The starting design was a 113-residue nanobody (VHH) against a MarR-family transcriptional regulator from Thermodesulfobacteriota. All structures and binding effects here came from computation, not measurement. Residues are numbered sequentially along each chain, not by an antibody scheme.

Target sequence: MSFIMTESLAFIVYRTAMKLRTEMLRRLKPFGVTPEQWLVLDCLAEQDGVSQRELAGRTFKDNPATTRILDKLMALGLIRRDDNNTDRRAFFIVITDKGRDLRDRILPIAEEMNEDAGRGISVENKTRLFALMNHLQKNMDGQ

Starting nanobody: DVQLVESGGGLVQPGGSLRLSCAASESIVSKYAMAWYRQGPGEQRELVAVIYLKGSTDYADSVKGRFTISRDNAKNMVYLLMSNLRPEDTAVYYCNRGFRAPWGQGTQVTVSS

A model of the two together, with the target as the first chain:
């Protein structure tokens, strides 16, 4: 059982992601946000005023999960929705000043975690790892 | 929104030197690990050098001892000093704060005999 799980490509990637998430959660504890909420906040700080669909595509590729995260971020006053006045149903998601200030406080912590996670991995292997992970994701987008 | 403007590329003979510069539109150089990438004709973009937030650096084996990454936080600039250039260093060079969009236009380095 456990031997088969550790031999699986998909499972080692999944377990690695879980371990990284657990460590990021620990480092984010003083700020009161989860790694998923941080990812959305950082994404909006880099490109503000995007639709929820575009945001989901850049982050989790999962609309229900993104909606849940956005609701929590709005309750914290970190983001807001602006109406699309031409039509219905689309909202643009905008980071607030409070959200941008919090993101700026977290950013050095996130950068340090990325450095820690990559310690001892060569520049060539980082490039290869990035390419391999993108390839795996593309296979899952798939058919 | 952040803009990154690379400059300093050009045509140089083998064994020559160039200094690339990267100007950021916002104060980001002191807040992020910064890196140089390159893309040769028909190739994928590859990481060349990185300078971490705490100041340590790392390099691709193909450029170790020849290239030096540095930054000037006061000027919000990142640099790549390239020496002993070889034809295989011919590429468009980009700076960024990781594998993140958007990218600048890059600066062309051509090393030709």

The nanobody sat on a mostly helical, acidic surface. Its CDR1 and CDR2 lay along the target's Arg103 to Glu115 stretch, while framework residues Leu47 and Asp61 met the target's Val123, Glu124 and Thr127. CDR3 reached the target's Asp42, Glu46 and Phe130. Each variant was compared with the baseline, the best design up to that point.

## Variant 1: position 99

The predicted effect of p.Phe99Ile was weaker binding. The binder's Phe99, in CDR3, had rested against the target's Phe130, and the variant could not be placed reliably. A shorter, branched side chain may be a poor replacement for ring-to-ring packing.

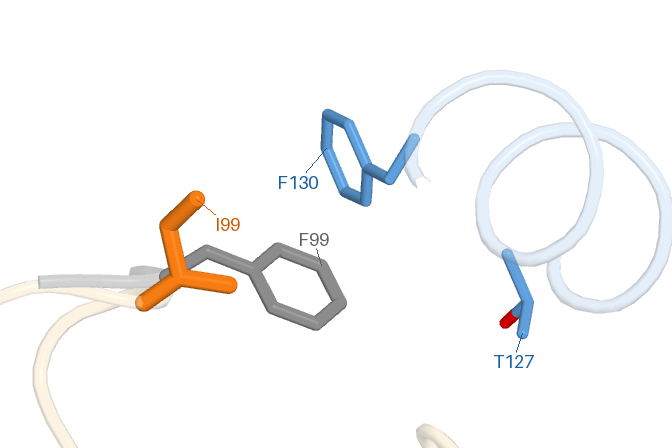
p.Phe99Ile near the target's Thr127 and Phe130, with the old side chain gray, the new one orange and target residues blue. Only one of the repeated predictions is pictured each time, with dashes for its possible hydrogen bonds; the discussion ignores those that don't recur across predictions.

## Variant 2: position 33

Engineered into the baseline, p.Ala33Arg loosened predicted binding. The backbone of Ala33, in CDR1, had hydrogen-bonded to the target's Glu111. The variant's binding mode was uncertain, but such a close approach may leave too little room for arginine, despite its complementary charge.

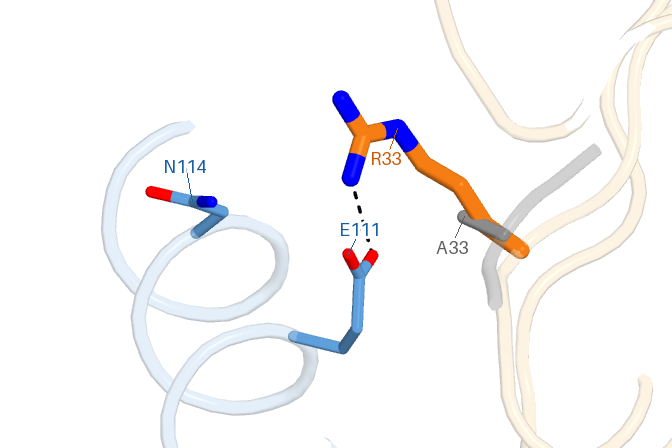
p.Ala33Arg near the target's Glu111 and Asn114.

## Variant 3: positions 52 and 58

When p.Tyr52Trp + p.Asp58Glu was introduced into CDR2, predicted binding was essentially unchanged, so neither substitution was kept. Tyr52 had packed against the target's Glu115 and hydrogen-bonded to its Lys126. Tryptophan lost that bond but lay against both Asn114 and Glu115. The binder's Glu58 formed a salt bridge to Lys126, which aspartate had only grazed, and its Ala60 met the target's Val123. Gains and losses may have cancelled.

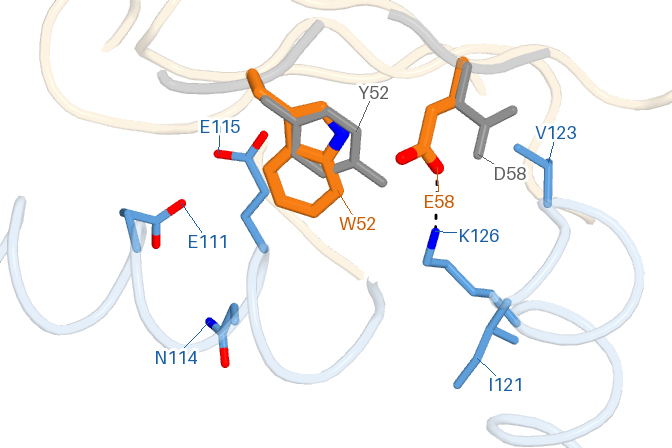
p.Tyr52Trp + p.Asp58Glu with the target's Glu111, Asn114, Glu115, Ile121, Val123 and Lys126.

## Variant 4: positions 52 and 59

Once p.Tyr52Thr + p.Tyr59Arg was made, the binder was expected to grip the target far more loosely than the baseline did. No dependable model of the complex emerged. The binder's Tyr59 had only brushed the target's Val123 and Glu124, making loss of the Tyr52 ring a plausible cause, though the pair could not establish that.

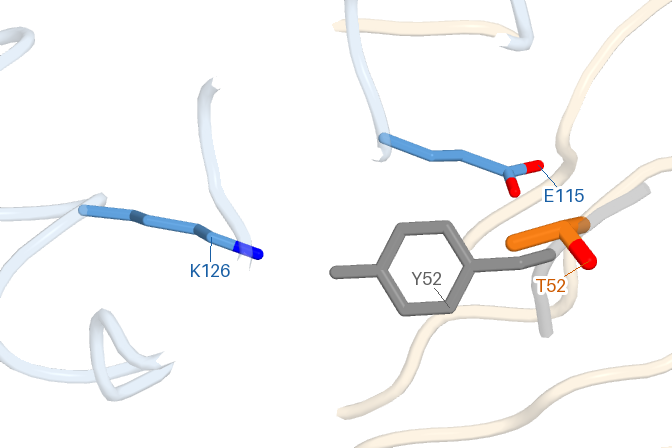
p.Tyr52Thr near the target's Glu115 and Lys126.

## Variant 5: positions 99 and 100

Once p.Phe99Trp + p.Arg100Tyr was introduced, the modelled interaction weakened sharply, and the binder's position became uncertain. The pair enlarged the ring facing the target's Phe130 and removed the charge with which Arg100 had bridged to the target's Asp42 and Glu46. Either could have been responsible.

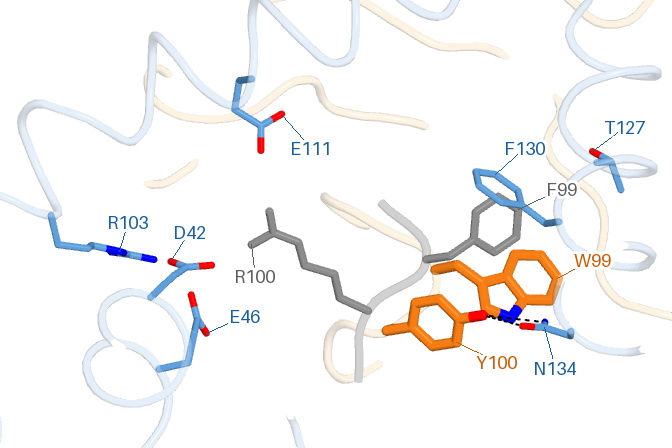
p.Phe99Trp + p.Arg100Tyr with the target's Asp42, Glu46, Arg103, Glu111, Thr127, Phe130 and Asn134.

## Variant 6: position 53

The substitution p.Leu53Tyr tended to worsen predicted binding, by a wide margin. Leu53, in CDR2, had made a nonpolar contact with the target's Pro108. The variant found no clear seat, perhaps because a long, rigid ring did not fit there.

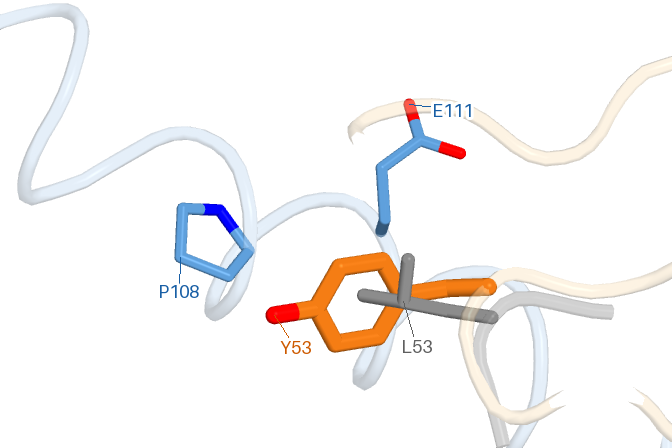
p.Leu53Tyr near the target's Pro108 and Glu111.

## Variant 7: position 52

The expected effect of p.Tyr52Val was much weaker binding. No trustworthy placement was found, and valine is probably too short to replace tyrosine's contacts with the target's Glu115 and Lys126. Together with the threonine and tryptophan variants, this suggested a need for a large aromatic side chain.

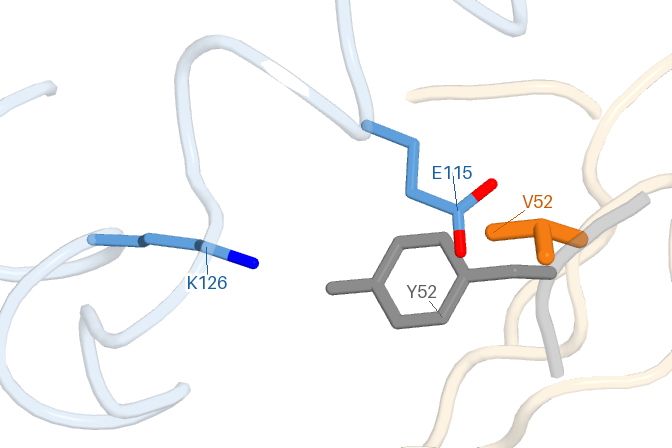
p.Tyr52Val near the target's Glu115 and Lys126.

## Variant 8: positions 32 and 97

Engineered into the baseline, p.Tyr32Leu + p.Arg97Asn greatly loosened computed binding and left the complex poorly defined. Tyr32, in CDR1, had hydrogen-bonded to the target's Arg103 and packed against its Leu107 and Glu111. Arg97, in CDR3, had paired with the target's Glu46. Leucine lacks the hydroxyl and asparagine the charge, but their effects could not be separated.

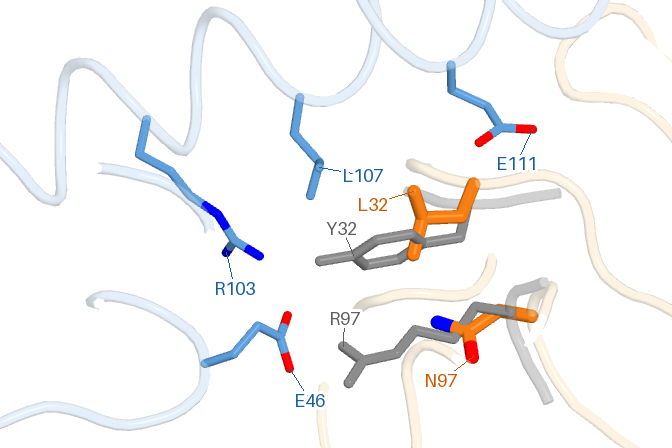
p.Tyr32Leu + p.Arg97Asn with the target's Glu46, Arg103, Leu107 and Glu111.

## Variant 9: position 99

When p.Phe99Arg was introduced, predicted binding was severely weakened. The variant had no reliable binding mode. A flexible, charged side chain probably suited the target's Phe130 poorly compared with the original ring.

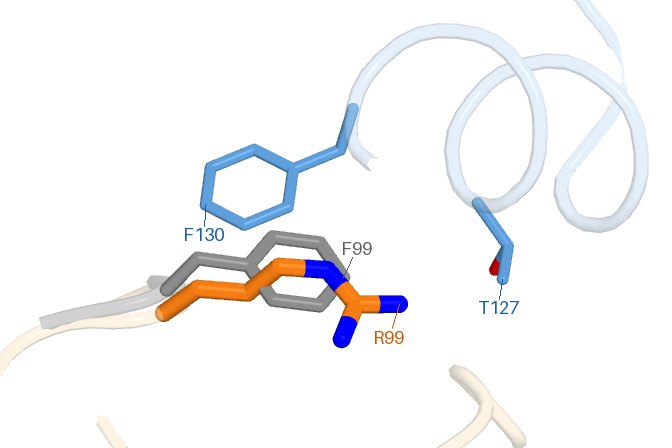
p.Phe99Arg laid onto the earlier design's pose, near the target's Thr127 and Phe130.

## Variant 10: position 53

Once p.Leu53Phe was made, the binder was expected to hold the target more loosely. Its placement was again uncertain. The loss was smaller than with tyrosine, but both results suggested that an aromatic ring fitted less well than leucine beside the target's Pro108.

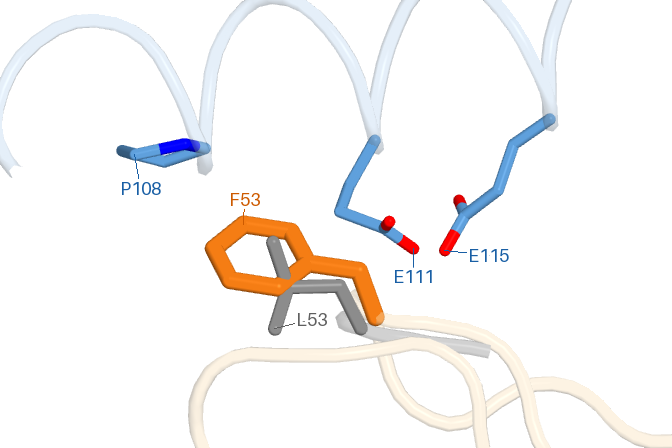
p.Leu53Phe near the target's Pro108, Glu111 and Glu115.

## Variant 11: position 56

Once p.Ser56Arg was introduced, the modelled interaction strengthened greatly, and this variant became the baseline. Ser56, in CDR2, had hydrogen-bonded to the target's Glu115. Arginine both packed along that glutamate and formed a salt bridge with it, which apparently outweighed the nearby like charge of the target's Arg119. Elsewhere, the binder's Ala60 and Phe99 gained packing against the target's Val123 and Thr127, respectively, while its Arg100 lost the bridge to Asp42.

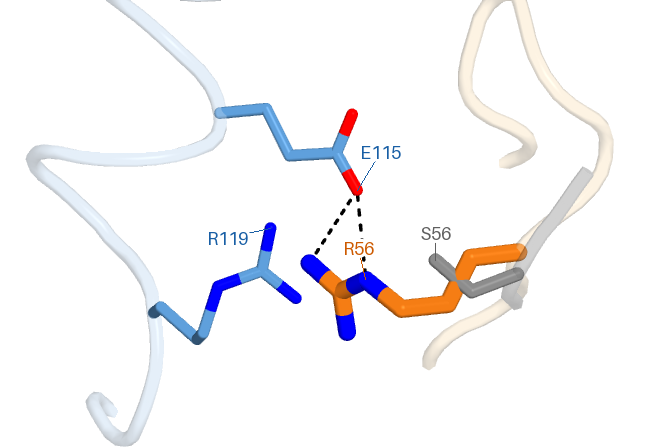
p.Ser56Arg with the target's Glu115 and Arg119.

## Variant 12: position 58

The substitution p.Asp58Glu tended to improve predicted binding and was carried forward. In the baseline, the binder's Asp58 already bridged to the target's Lys126. Glutamate kept that pairing, while the binder's Arg100 lost its bridge to Glu46. The extra methylene may have eased the reach to lysine, but the contacts alone did not explain the gain.

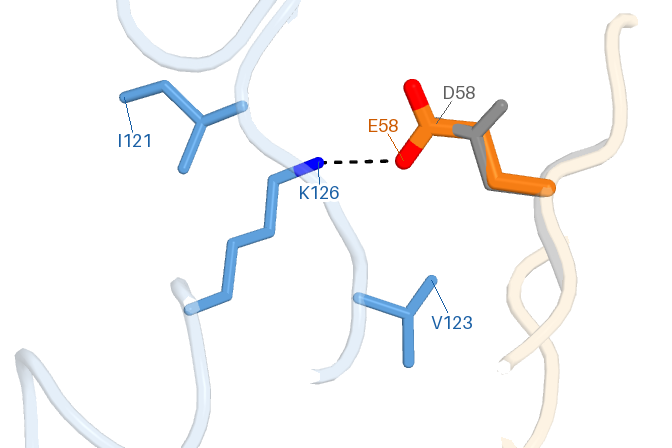
p.Asp58Glu with the target's Ile121, Val123 and Lys126.

## Variant 13: positions 33 and 54

The predicted effect of p.Ala33Ser + p.Lys54Arg was neither stronger nor weaker binding, and the baseline stood. Ser33 preserved the backbone hydrogen bond to the target's Glu111. In CDR2, Lys54 had by now only skimmed the target's Glu112, whereas arginine packed against it, hydrogen-bonded to its backbone and bridged to Glu115 and Asp116. The binder's Arg56 lost its packing on Glu115, which may have offset those additions, as might a cost from serine.

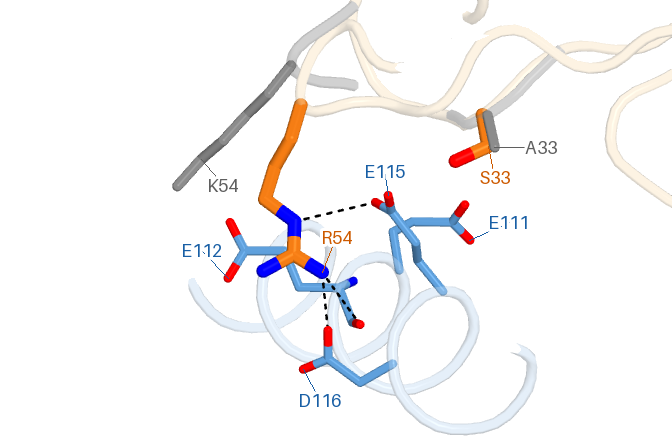
p.Ala33Ser + p.Lys54Arg with the target's Glu111, Glu112, Glu115 and Asp116.

## Variant 14: positions 54 and 56

Engineered into the baseline, p.Lys54Tyr + p.Arg56Thr drastically loosened predicted binding, leaving no convincing arrangement of the complex. The pair stripped positive charge from the part of CDR2 facing the target's Glu112 and Glu115. Given Variant 11, losing the Arg56 salt bridge probably contributed, though tyrosine may also have been costly.

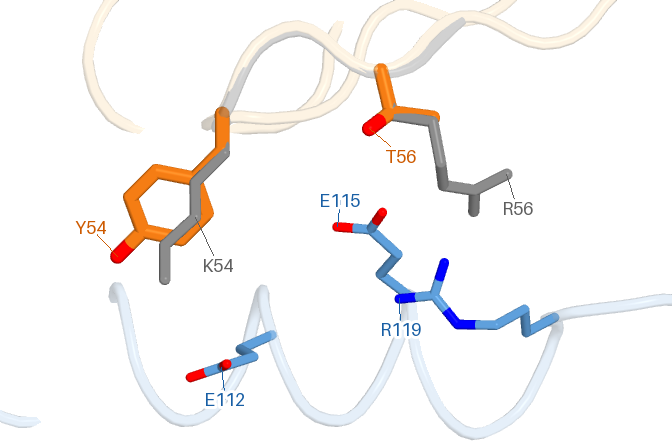
p.Lys54Tyr + p.Arg56Thr laid onto the earlier design's pose, near the target's Glu112, Glu115 and Arg119.

## Variant 15: position 99

When p.Phe99Arg was introduced into this later baseline, computed binding was again greatly weakened. Phe99 had been resting on the target's Thr127 as well as Phe130, and the variant could not be positioned with confidence. The improved CDR2 apparently could not compensate for losing the ring.

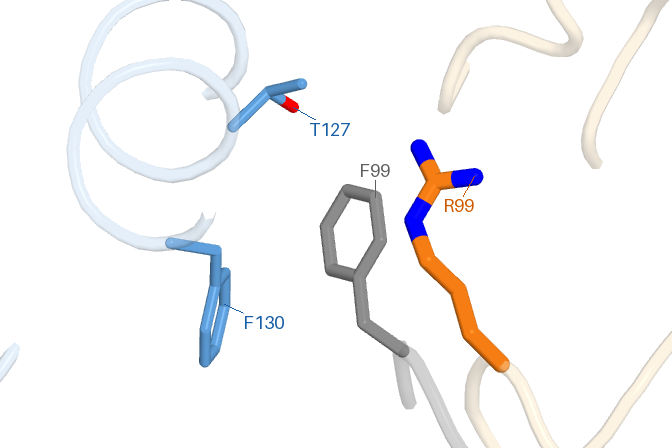
p.Phe99Arg near the target's Thr127 and Phe130.

## Variant 16: positions 54 and 98

Once p.Lys54Arg + p.Gly98Leu was made, the binder was expected to grip the target more tightly, and both substitutions were kept. Arg54 again replaced a glancing contact with packing and a backbone hydrogen bond at the target's Glu112, plus bridges to Glu115 and Asp116. Position 98, in CDR3, made no lasting target contact as either residue.

The binder's Arg100 regained its bridges to Asp42 and Glu46, and its Phe99 gained packing on Lys126. Its Tyr32 lost a hydrogen bond to Glu46 present in the baseline, and its Leu47 lost contacts with Lys126 and Thr127. Leucine may have reshaped CDR3, but neither substitution was tested alone, so the credit belonged to the pair.

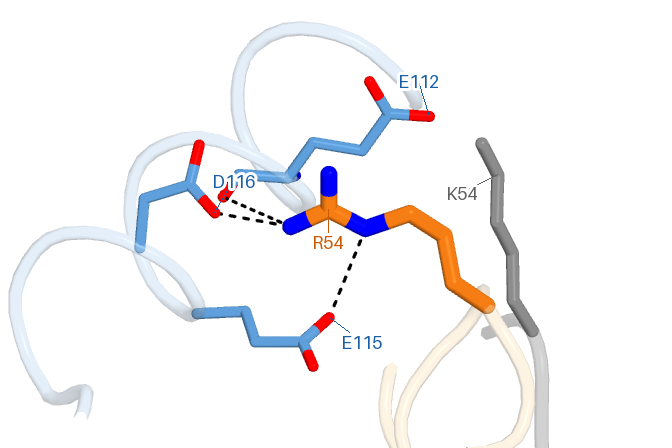
p.Lys54Arg with the target's Glu112, Glu115 and Asp116.

## Final design

The best design overall carried p.Lys54Arg + p.Ser56Arg + p.Asp58Glu + p.Gly98Leu. It was predicted to bind far better than the starting nanobody, with a confidently modelled interface.

Final nanobody: DVQLVESGGGLVQPGGSLRLSCAASESIVSKYAMAWYRQGPGEQRELVAVIYLRGRTEYADSVKGRFTISRDNAKNMVYLLMSNLRPEDTAVYYCNRLFRAPWGQGTQVTVSS

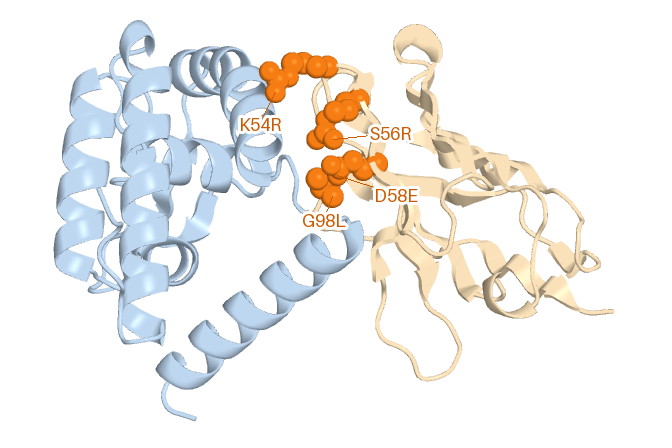
The whole final complex, with the target pale blue, the binder pale orange and side chains that differ from the start shown as orange spheres.

## What the target wanted

The predictions favored complementary charges on CDR2. The clearest gain came from Arg56 facing the target's Glu115, followed by Glu58 facing its Lys126. Arg54 engaged the neighboring acidic residues, but improved predicted binding only in the variant that also carried Leu98.

They also favored retaining the binder's Phe99 against Phe130, a large aromatic at position 52 against Glu115, Leu53 against Pro108, and a small residue at position 33 beside Glu111. The binder's Tyr32 near Arg103, and its Arg97 and Arg100 at the Asp42 and Glu46 patch, appeared worth keeping, though they were only changed in pairs.

The computed results argued against isoleucine or arginine at binder position 99, small branched residues at 52, aromatic rings at 53, arginine at 33, and removing the positive charges at 54 and 56 together. Even on this acidic surface, added arginine seemed to help only where it had both room and a carboxylate within reach.